# Changes to a minibinder against a class I SAM-dependent methyltransferase

The target is a class I SAM-dependent methyltransferase from Arthrobacter crystallopoietes.

Target sequence: MKLTAGSVPLRVRRAVEMLALRPEQAVLEIGGGTGAAASLICAQLKTGRYLGIDRSEKAVAASRQRLAGFVDRGTAEVRRAALEHTALESDGPFGTAFAINVNLFWTRNAVDELRSIARVLTDDGVLRLFFEPPPGSPAQRIVEQVSVNLAKAGFESTCTIQPLGSSLLVAFHAVSANH

Starting binder sequence: MLKKMKIKIKGKKDEKHDVLLTMTIELEDGIIHVVQVFRSGNKPISEEELKKLVKKLMRRVKKVVEEINK

Structure prediction before any mutation:
Amino acid sequence: MKLTAGSVPLRVRRAVEMLALRPEQAVLEIGGGTGAAASLICAQLKTGRYLGIDRSEKAVAASRQRLAGFVDRGTAEVRRAALEHTALESDGPFGTAFAINVNLFWTRNAVDELRSIARVLTDDGVLRLFFEPPPGSPAQRIVEQVSVNLAKAGFESTCTIQPLGSSLLVAFHAVSANH
Amino acid sequence: MLKKMKIKIKGKKDEKHDVLLTMTIELEDGIIHVVQVFRSGNKPISEEELKKLVKKLMRRVKKVVEEINK
């Protein structure tokens, strides 16, 4: 499917649907990009709130512009930050944290980053990680590497792999277990 | 209710003595459920540790099977 300007990619639409958010939830997005997921999420929030972080100054500026109405009302905040260098403790707690195509979770040791996320989740909070594997990269490698990082960071997780148009969506569901 | 599913179990270990157990459950609708458990260690996994890891895997598999059967 070809998406027009201002439309939301299929991977983003499917991921947001899978979050199954309630209107009062506090939601954290890592690597929010230009705000595609955020626009869908904020439209369904009532008393809830959205915080998005991204390391790219250009992405953050675009996202703030896209979300201007939600930012003005206090529903959304977009912050330029790298997950590995930002303190989120005063921003929590979040019932849901998620990321779409944030490759650090499978290409690097991400244990410290995941522990930072765990600290800002509610007791029943969920981390959702979504990946559309790039051409030539087997979904199995993403599944294995993300699962190892999650486990080392104290999460229990499961994962699904499902069709996404002509591609695949790898979707993790992770909860922090106090072990 | 019984539905057809393809179940595979795999184990991997490395030179650091880390162990990863993976179970996949492939459904007829093309959705693949993956359950993994991981053990990090500085020495070879003992029989006792492996038994605990397998129990952990099966506990998570039970939850996935319950979700599949809804």
């Amino acid at each position: 499917m070809k998406l027009t300007a201002g439309s939301v990619p299929l991977r983003v639409r499917r991921a947001v649907e899978m979050l199954a958010l309630r209107p009062e939830q506090a939601v954290l997005e890592i690597g929010g990009g230009t705000g595609a997921a955020a626009s869908l999420i904020c439209a369904q929030l009532k008393t809830g709130r959205y915080l998005g972080i991204d390391r790219s100054e250009k992405a953050v500026a675009a996202s703030r512009q896209r979300l201007a109405g939600f930012v003005d009302r206090g529903t959304a905040e977009v912050r330029r930050a790298a997950l590995e260098h930002t303190a989120l403790e005063s921003d929590g707690p979040f019932g849901t944290a998620f990321a779409i195509n944030v490759n650090l979770f499978w290409t690097r040791n991400a244990v410290d980053e995941l522990r930072s996320i765990a600290r800002v989740l509610t007791d029943d909070g969920v981390l959702r990680l979504f990946f559309e594997p790039p051409p030539g990269s087997p979904a199995q490698r993403i599944v294995e590497q993300v699962s190892v990082n999650l486990a080392k960071a104290g999460f229990e997780s499961t994962c699904t792999i499902q069709p996404l148009g002509s591609s695949l969506l790898v979707a993790f569901h992770a909860v922090s277990a106090n072990h | 209710m019984l539905k057809k599913m393809k179940i595979k179990i795999k184990g991997k270990k490395d030179e650091k003595h880390d162990v990863l157990l993976t179970m996949t459950i492939e459904l007829e609708d093309g959705i693949i459920h993956v359950v993994q458990v991981f053990r990090s260690g500085n020495k070879p996994i003992s029989e006792e540790e492996l038994k605990k890891l397998v129990k952990k895997l099966m506990r998570r598999v039970k939850k996935v099977v319950e979700e599949i059967n809804k």

All structures and binding outcomes described here are computed, not measured.

## Val35 to Leu and Phe38 to Tyr

Both changes lie in the binder's third strand, where Val35 has no steady target contact and Phe38 rests against the target's helical Val148, Ala151 and Lys152. Together they are predicted to be binding-neutral, and the starting design remains the reference. Leu35 reaches the target's Thr158, while Tyr38 keeps the same partners, probably because the aromatic ring is preserved.

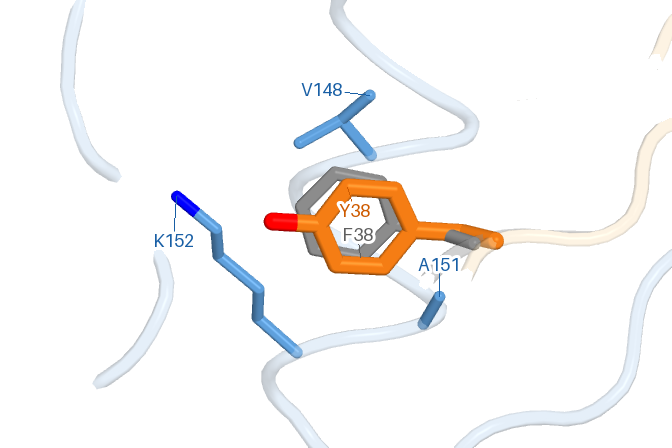
Phe38 to Tyr beside Val148, Ala151 and Lys152, with the old side chain gray, the new one orange and target residues blue. In every panel, a dashed line is a polar contact in that particular model; a bond that most other predictions lack is treated as absent in the text.

## Ser40 to Glu

The binder's Ser40 sits in a loop without lasting target contact. The Glu variant shows improved predicted binding and becomes the reference. Glu40 lies against the target's Lys152, so its greater reach probably helps. The charges are also complementary, although no salt bridge is seen.

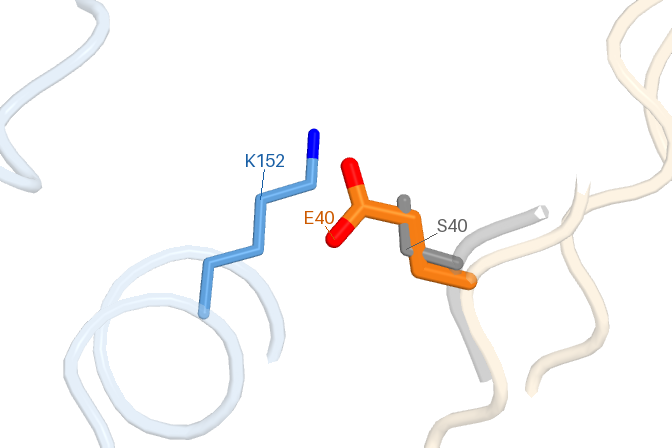
Ser40 to Glu, with target Lys152.

## Ile32 to Lys

Ile32, in the binder's third strand, forms a backbone hydrogen bond with the target's strand residue Ile161. Under the change to Lys, predicted affinity moves sharply downward, and the reference is kept. The variant cannot be placed reliably on the target. Lysine has the same backbone groups, so its positive side chain may be responsible.

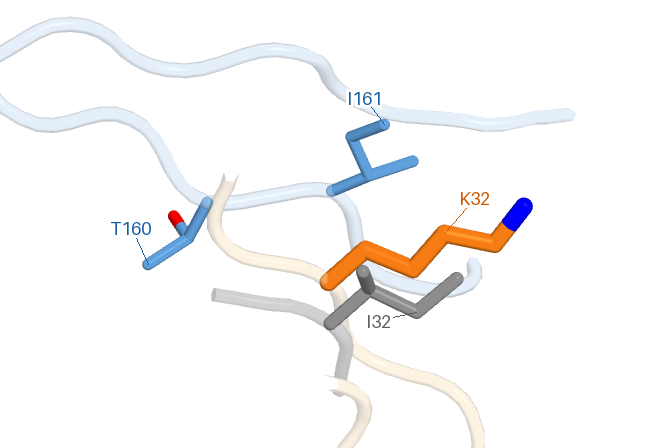
Ile32 to Lys near target Thr160 and Ile161, with the variant overlaid on the earlier design's pose.

## His33 to Phe and Glu40 to Ser

The binder's His33, in the third strand, contacts the target's Thr160, and its Glu40 contacts Lys152. Once both changes are introduced, the modelled interaction weakens, so neither is kept. Phe33 still meets Thr160, but Ser40 loses Lys152. Undoing the earlier gain at position 40 could explain the result, leaving the effect of Phe33 uncertain.

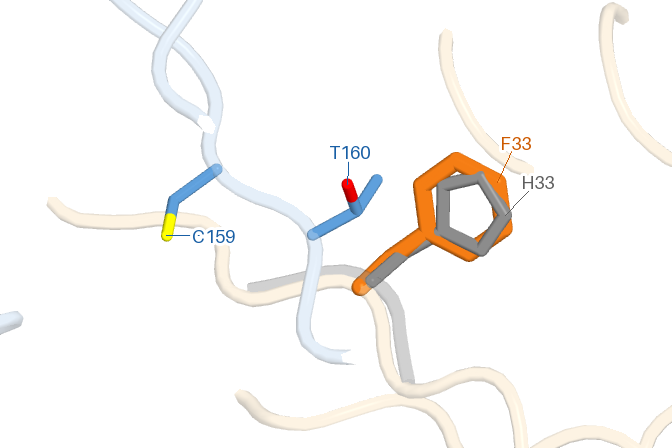
His33 to Phe, with target Cys159 and Thr160.

## Glu40 to Gln

This change removes the charge from the binder loop residue touching the target's Lys152. With Gln40, the binder is expected to bind about as tightly, and Glu40 stays. Gln preserves the contact that Ser lacks, suggesting that length matters more than charge here.

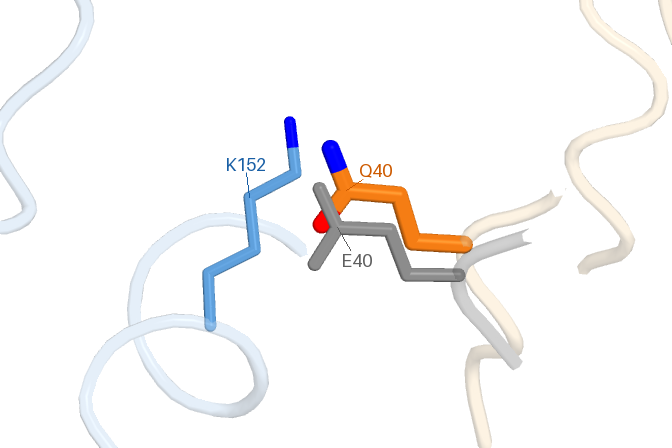
Glu40 to Gln, with target Lys152.

## Gln36 to Pro

Gln36, in the binder's third strand, touches and hydrogen-bonds to the target's helical Ser147. Predicted affinity increases following the change to Pro, and this variant becomes the reference. Pro36 gives up the hydrogen bond but contacts both Ser147 and the target's Ser157, while the binder's Asp18 gains a salt bridge with Lys152. Proline often disrupts strands, but here its compact ring may fit well between the target's helix and strand.

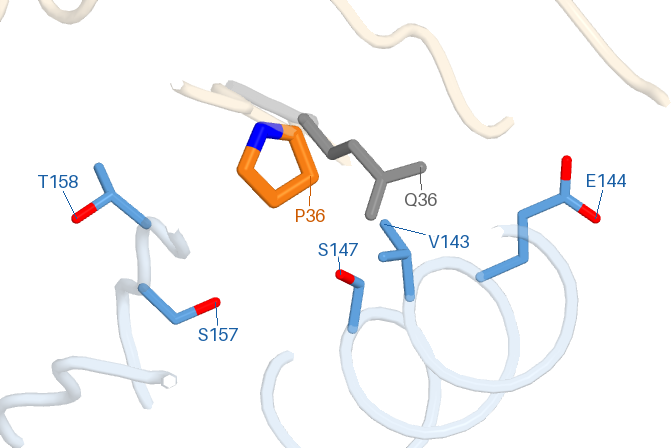
Gln36 to Pro, with target Val143, Glu144, Ser147, Ser157 and Thr158.

## Thr24 to Gln

Thr24, in the binder's second strand, makes no persistent target contact. The change to Gln is computed to be roughly neutral for binding and is not adopted. Gln24 hydrogen-bonds to the target's Gln140, but the binder's Val34 loses contact with Val143. The two effects may cancel.

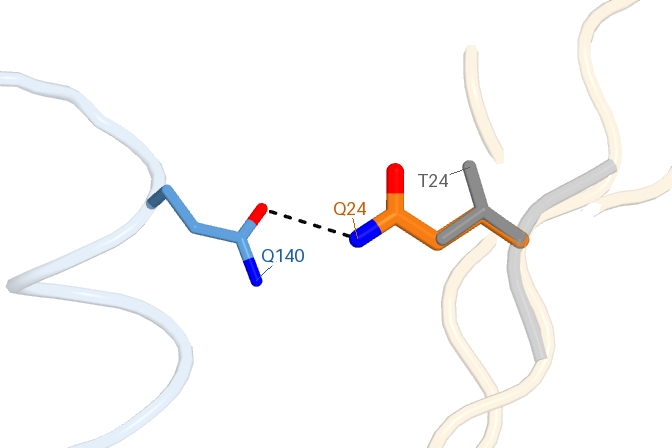
Thr24 to Gln, with target Gln140.

## Leu20 to His and Val64 to Ser

The binder's Leu20, in the second strand, lies against the target's Glu144 and Val148, while its helical Val64 grazes Thr158. The variant shows reduced predicted binding and is set aside. His20 retains only Glu144, Ser64 still grazes Thr158, and the binder's Lys16 comes near the like-charged Lys152 of the target. Lost nonpolar contact with Val148 is a plausible cause, though neither change is isolated.

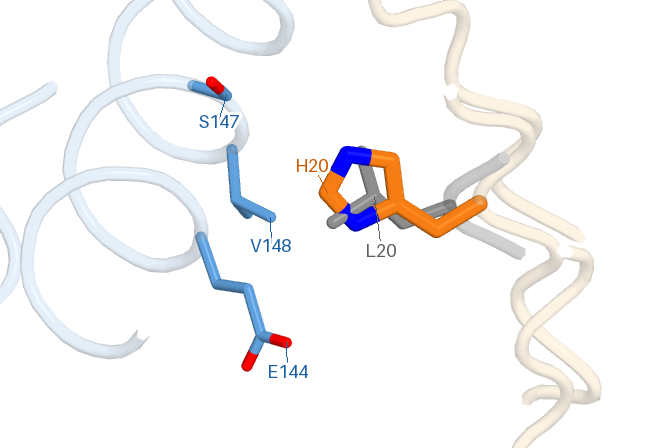
Leu20 to His, with target Glu144, Ser147 and Val148.

## Leu20 to Gln and Lys56 to Gln

Leu20 covers the target's Glu144 and Val148, whereas Lys56, in the binder's helix, has no stable target partner. Under these changes, modelled affinity moves downward, and the reference stands. Gln20 only brushes Glu144, Ser147 and Val148, Gln56 only brushes Glu156, and the binder's Pro36 loses Ser157. Looser packing against the target helix may be responsible, but position 56 could contribute.

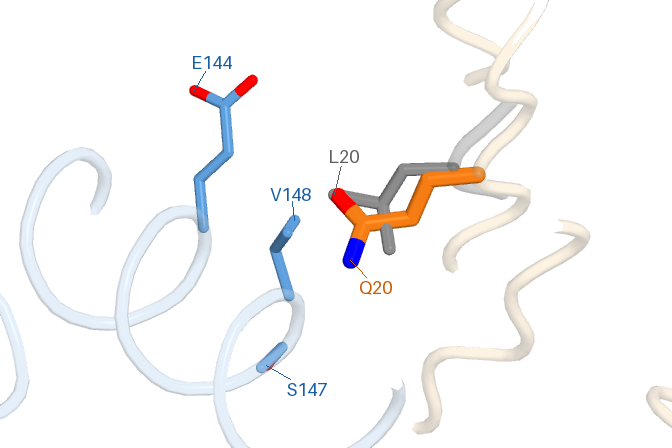
Leu20 to Gln, with target Glu144, Ser147 and Val148.

## Glu26 to Lys

Glu26, in the binder's second strand, has no regular contact with the target. Once Lys is introduced, the predicted interaction weakens greatly, and Glu26 is retained. Lys26 also lacks a target partner, yet the binder shifts position. Direct contacts do not explain the loss; the charge reversal may act indirectly.

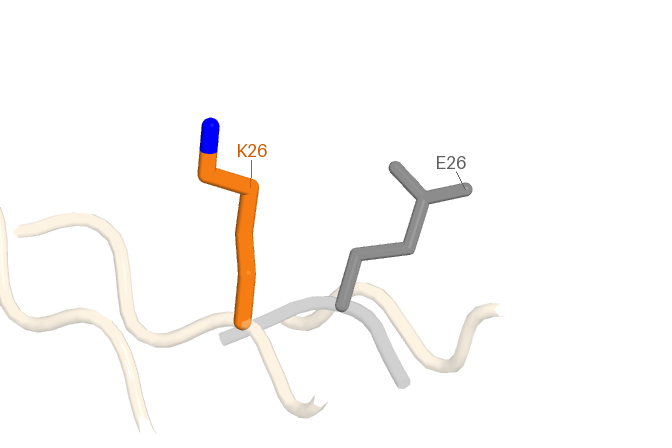
Glu26 to Lys, with the old binder overlaid on the new pose and no target residue near enough to draw.

## Lys13 to Val and Met23 to Ala

Lys13 and Met23 lie in the binder's first and second strands, neither in steady contact with the target. With both changes, the binder is expected to bind more tightly, and the pair enters the reference. Neither new residue engages the target, so contacts offer no explanation. An effect on the binder's own fold is possible, and neither change can be credited alone.

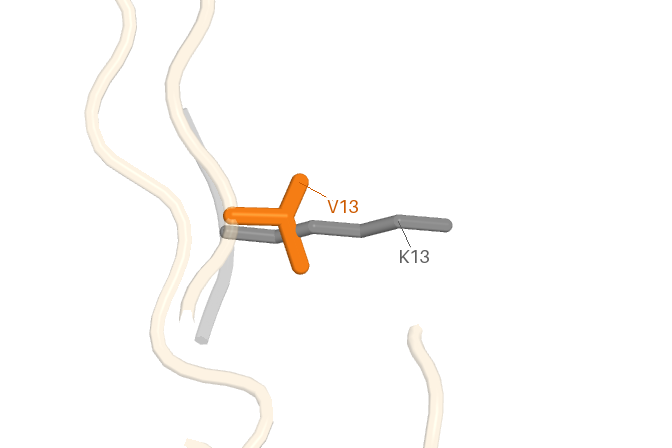
Lys13 to Val, with no target residue within drawing range.

## Arg60 to Glu

The binder's helical Arg60, initially salt-bridged to the target's Glu156, hydrogen-bonds to the backbone of Ser157 in the current reference. Predicted affinity is about maintained following the change to Glu, and Arg60 stays. Glu60 has no lasting target contact, but the binder's Lys56 forms a salt bridge with Glu156, which may compensate.

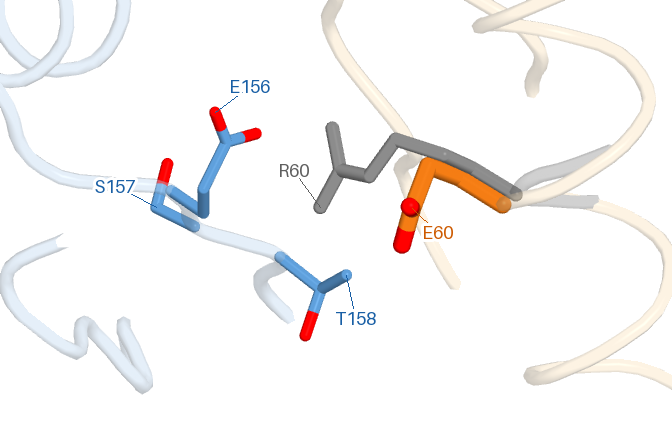
Arg60 to Glu, with target Glu156, Ser157 and Thr158.

## Ile32 to Glu

The binder's Ile32 pairs through its backbone with the target's Ile161. The change to Glu is predicted to be binding-neutral and is not carried forward. The backbone hydrogen bond survives. This position evidently needs no hydrophobic side chain, which suggests that the earlier loss with Lys reflects positive charge rather than removal of Ile.

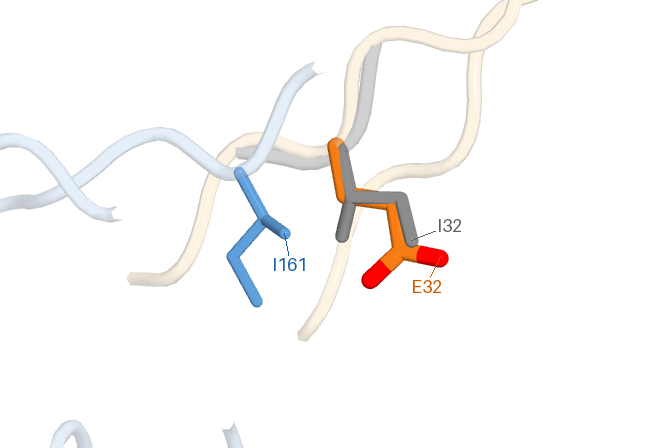
Ile32 to Glu, with target Ile161.

## Phe38 to Tyr

The binder's Phe38, against the target's Val148, Ala151 and Lys152, is now changed alone. The Tyr variant shows essentially unchanged predicted binding, and Phe38 remains. Tyr38 keeps the same partners, although the salt bridge from the binder's Asp18 to Lys152 disappears. The ring probably supplies the useful contact, with no net benefit from the hydroxyl.

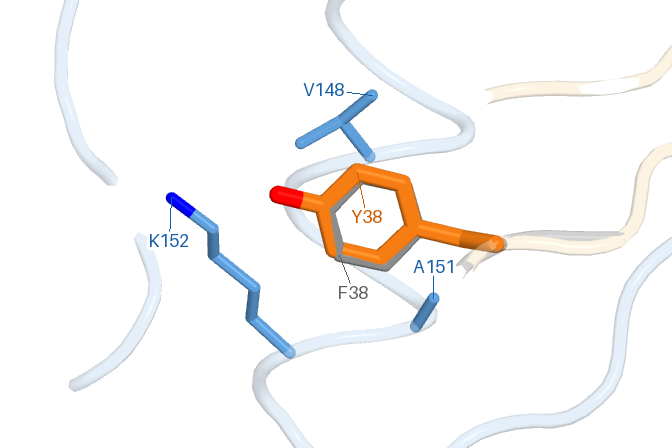
Phe38 to Tyr, with target Val148, Ala151 and Lys152.

## Leu20 to Lys and Val34 to Tyr

Leu20 contacts the target's Glu144 and Val148. Val34, in the binder's third strand, touches Val143 and Cys159 and forms a backbone hydrogen bond with the latter. Under the two changes, computed affinity moves downward, and both are dropped.

Lys20 forms a salt bridge with Glu144 and a hydrogen bond with Ser147, but leaves Val148. Tyr34 keeps the contacts of Val34, touches Ile161 and hydrogen-bonds to Gln140. Elsewhere, the binder gains contacts through Val35, Phe38 and Lys56, but loses the Lys12 and Asp18 salt bridges and the contact of Pro36 with Ser147. The new polar bonds may not repay these losses, and neither change is isolated.

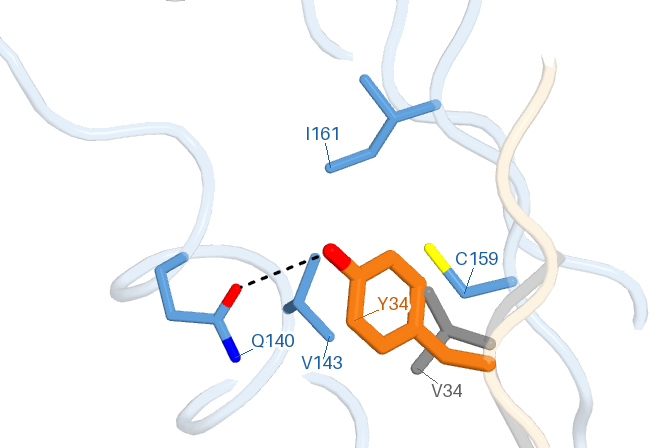
Val34 to Tyr, with target Gln140, Val143, Cys159 and Ile161.

## Leu20 to Tyr and Phe38 to Leu

The binder's Leu20 and Phe38 share the target's Val148, with Leu20 also touching Glu144 and Phe38 touching Ala151 and Lys152. Once both changes are introduced, the predicted interaction weakens, and the reference is unchanged. Tyr20 contacts Glu144, Ser147 and Val148, while Leu38 retains only Ala151 and Lys152. The smaller residue at position 38 may cover the helix less well, though a poor fit of Tyr20 is also possible.

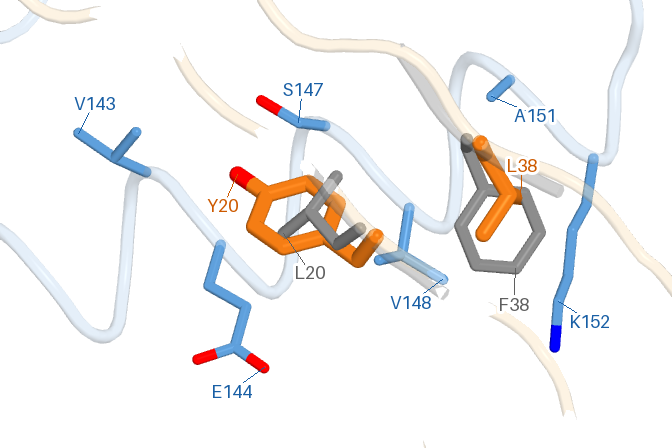
Leu20 to Tyr and Phe38 to Leu, with target Val143, Glu144, Ser147, Val148, Ala151 and Lys152.

## The final design and what the target favors

The best design carries Lys13 to Val, Met23 to Ala, Gln36 to Pro and Ser40 to Glu. It is predicted to bind far better than the starting design, with a confidently modelled interface.

Final binder sequence: MLKKMKIKIKGKVDEKHDVLLTATIELEDGIIHVVPVFREGNKPISEEELKKLVKKLMRRVKKVVEEINK

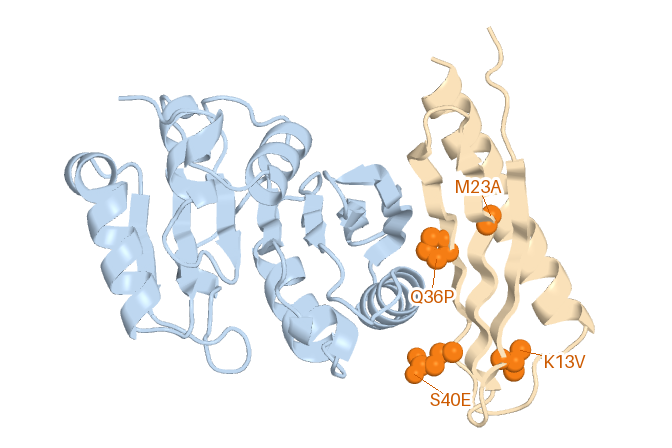
The whole final complex, with the target pale blue, the binder pale orange and side chains that differ from the start as orange spheres.

The predictions favor a binder that pairs with the target's strand and covers the neighboring helix. Binder positions 32 and 34 supply backbone hydrogen bonds to Ile161 and Cys159, with Val34 also touching Val143, and Ile31 and His33 resting on Thr160. Position 32 accepts Ile or Glu.

Against the helix, the favored binder side chains are Leu at 20, Pro at 36, Phe or Tyr at 38, and a long polar residue such as Glu or Gln at 40. The binder's Lys10 and Lys12 form salt bridges with Glu144, and its Asp18 with Lys152, while Arg60 appears replaceable. Val13 and Ala23 are favored as a pair despite having no steady target contact.

The predictions argue most strongly against Lys at binder position 26 or 32. They also discourage loosening the cover over the target's Val148: every variant replacing Leu20 fares worse, although each carries a second change. New hydrogen bonds or salt bridges do not by themselves ensure tighter predicted binding.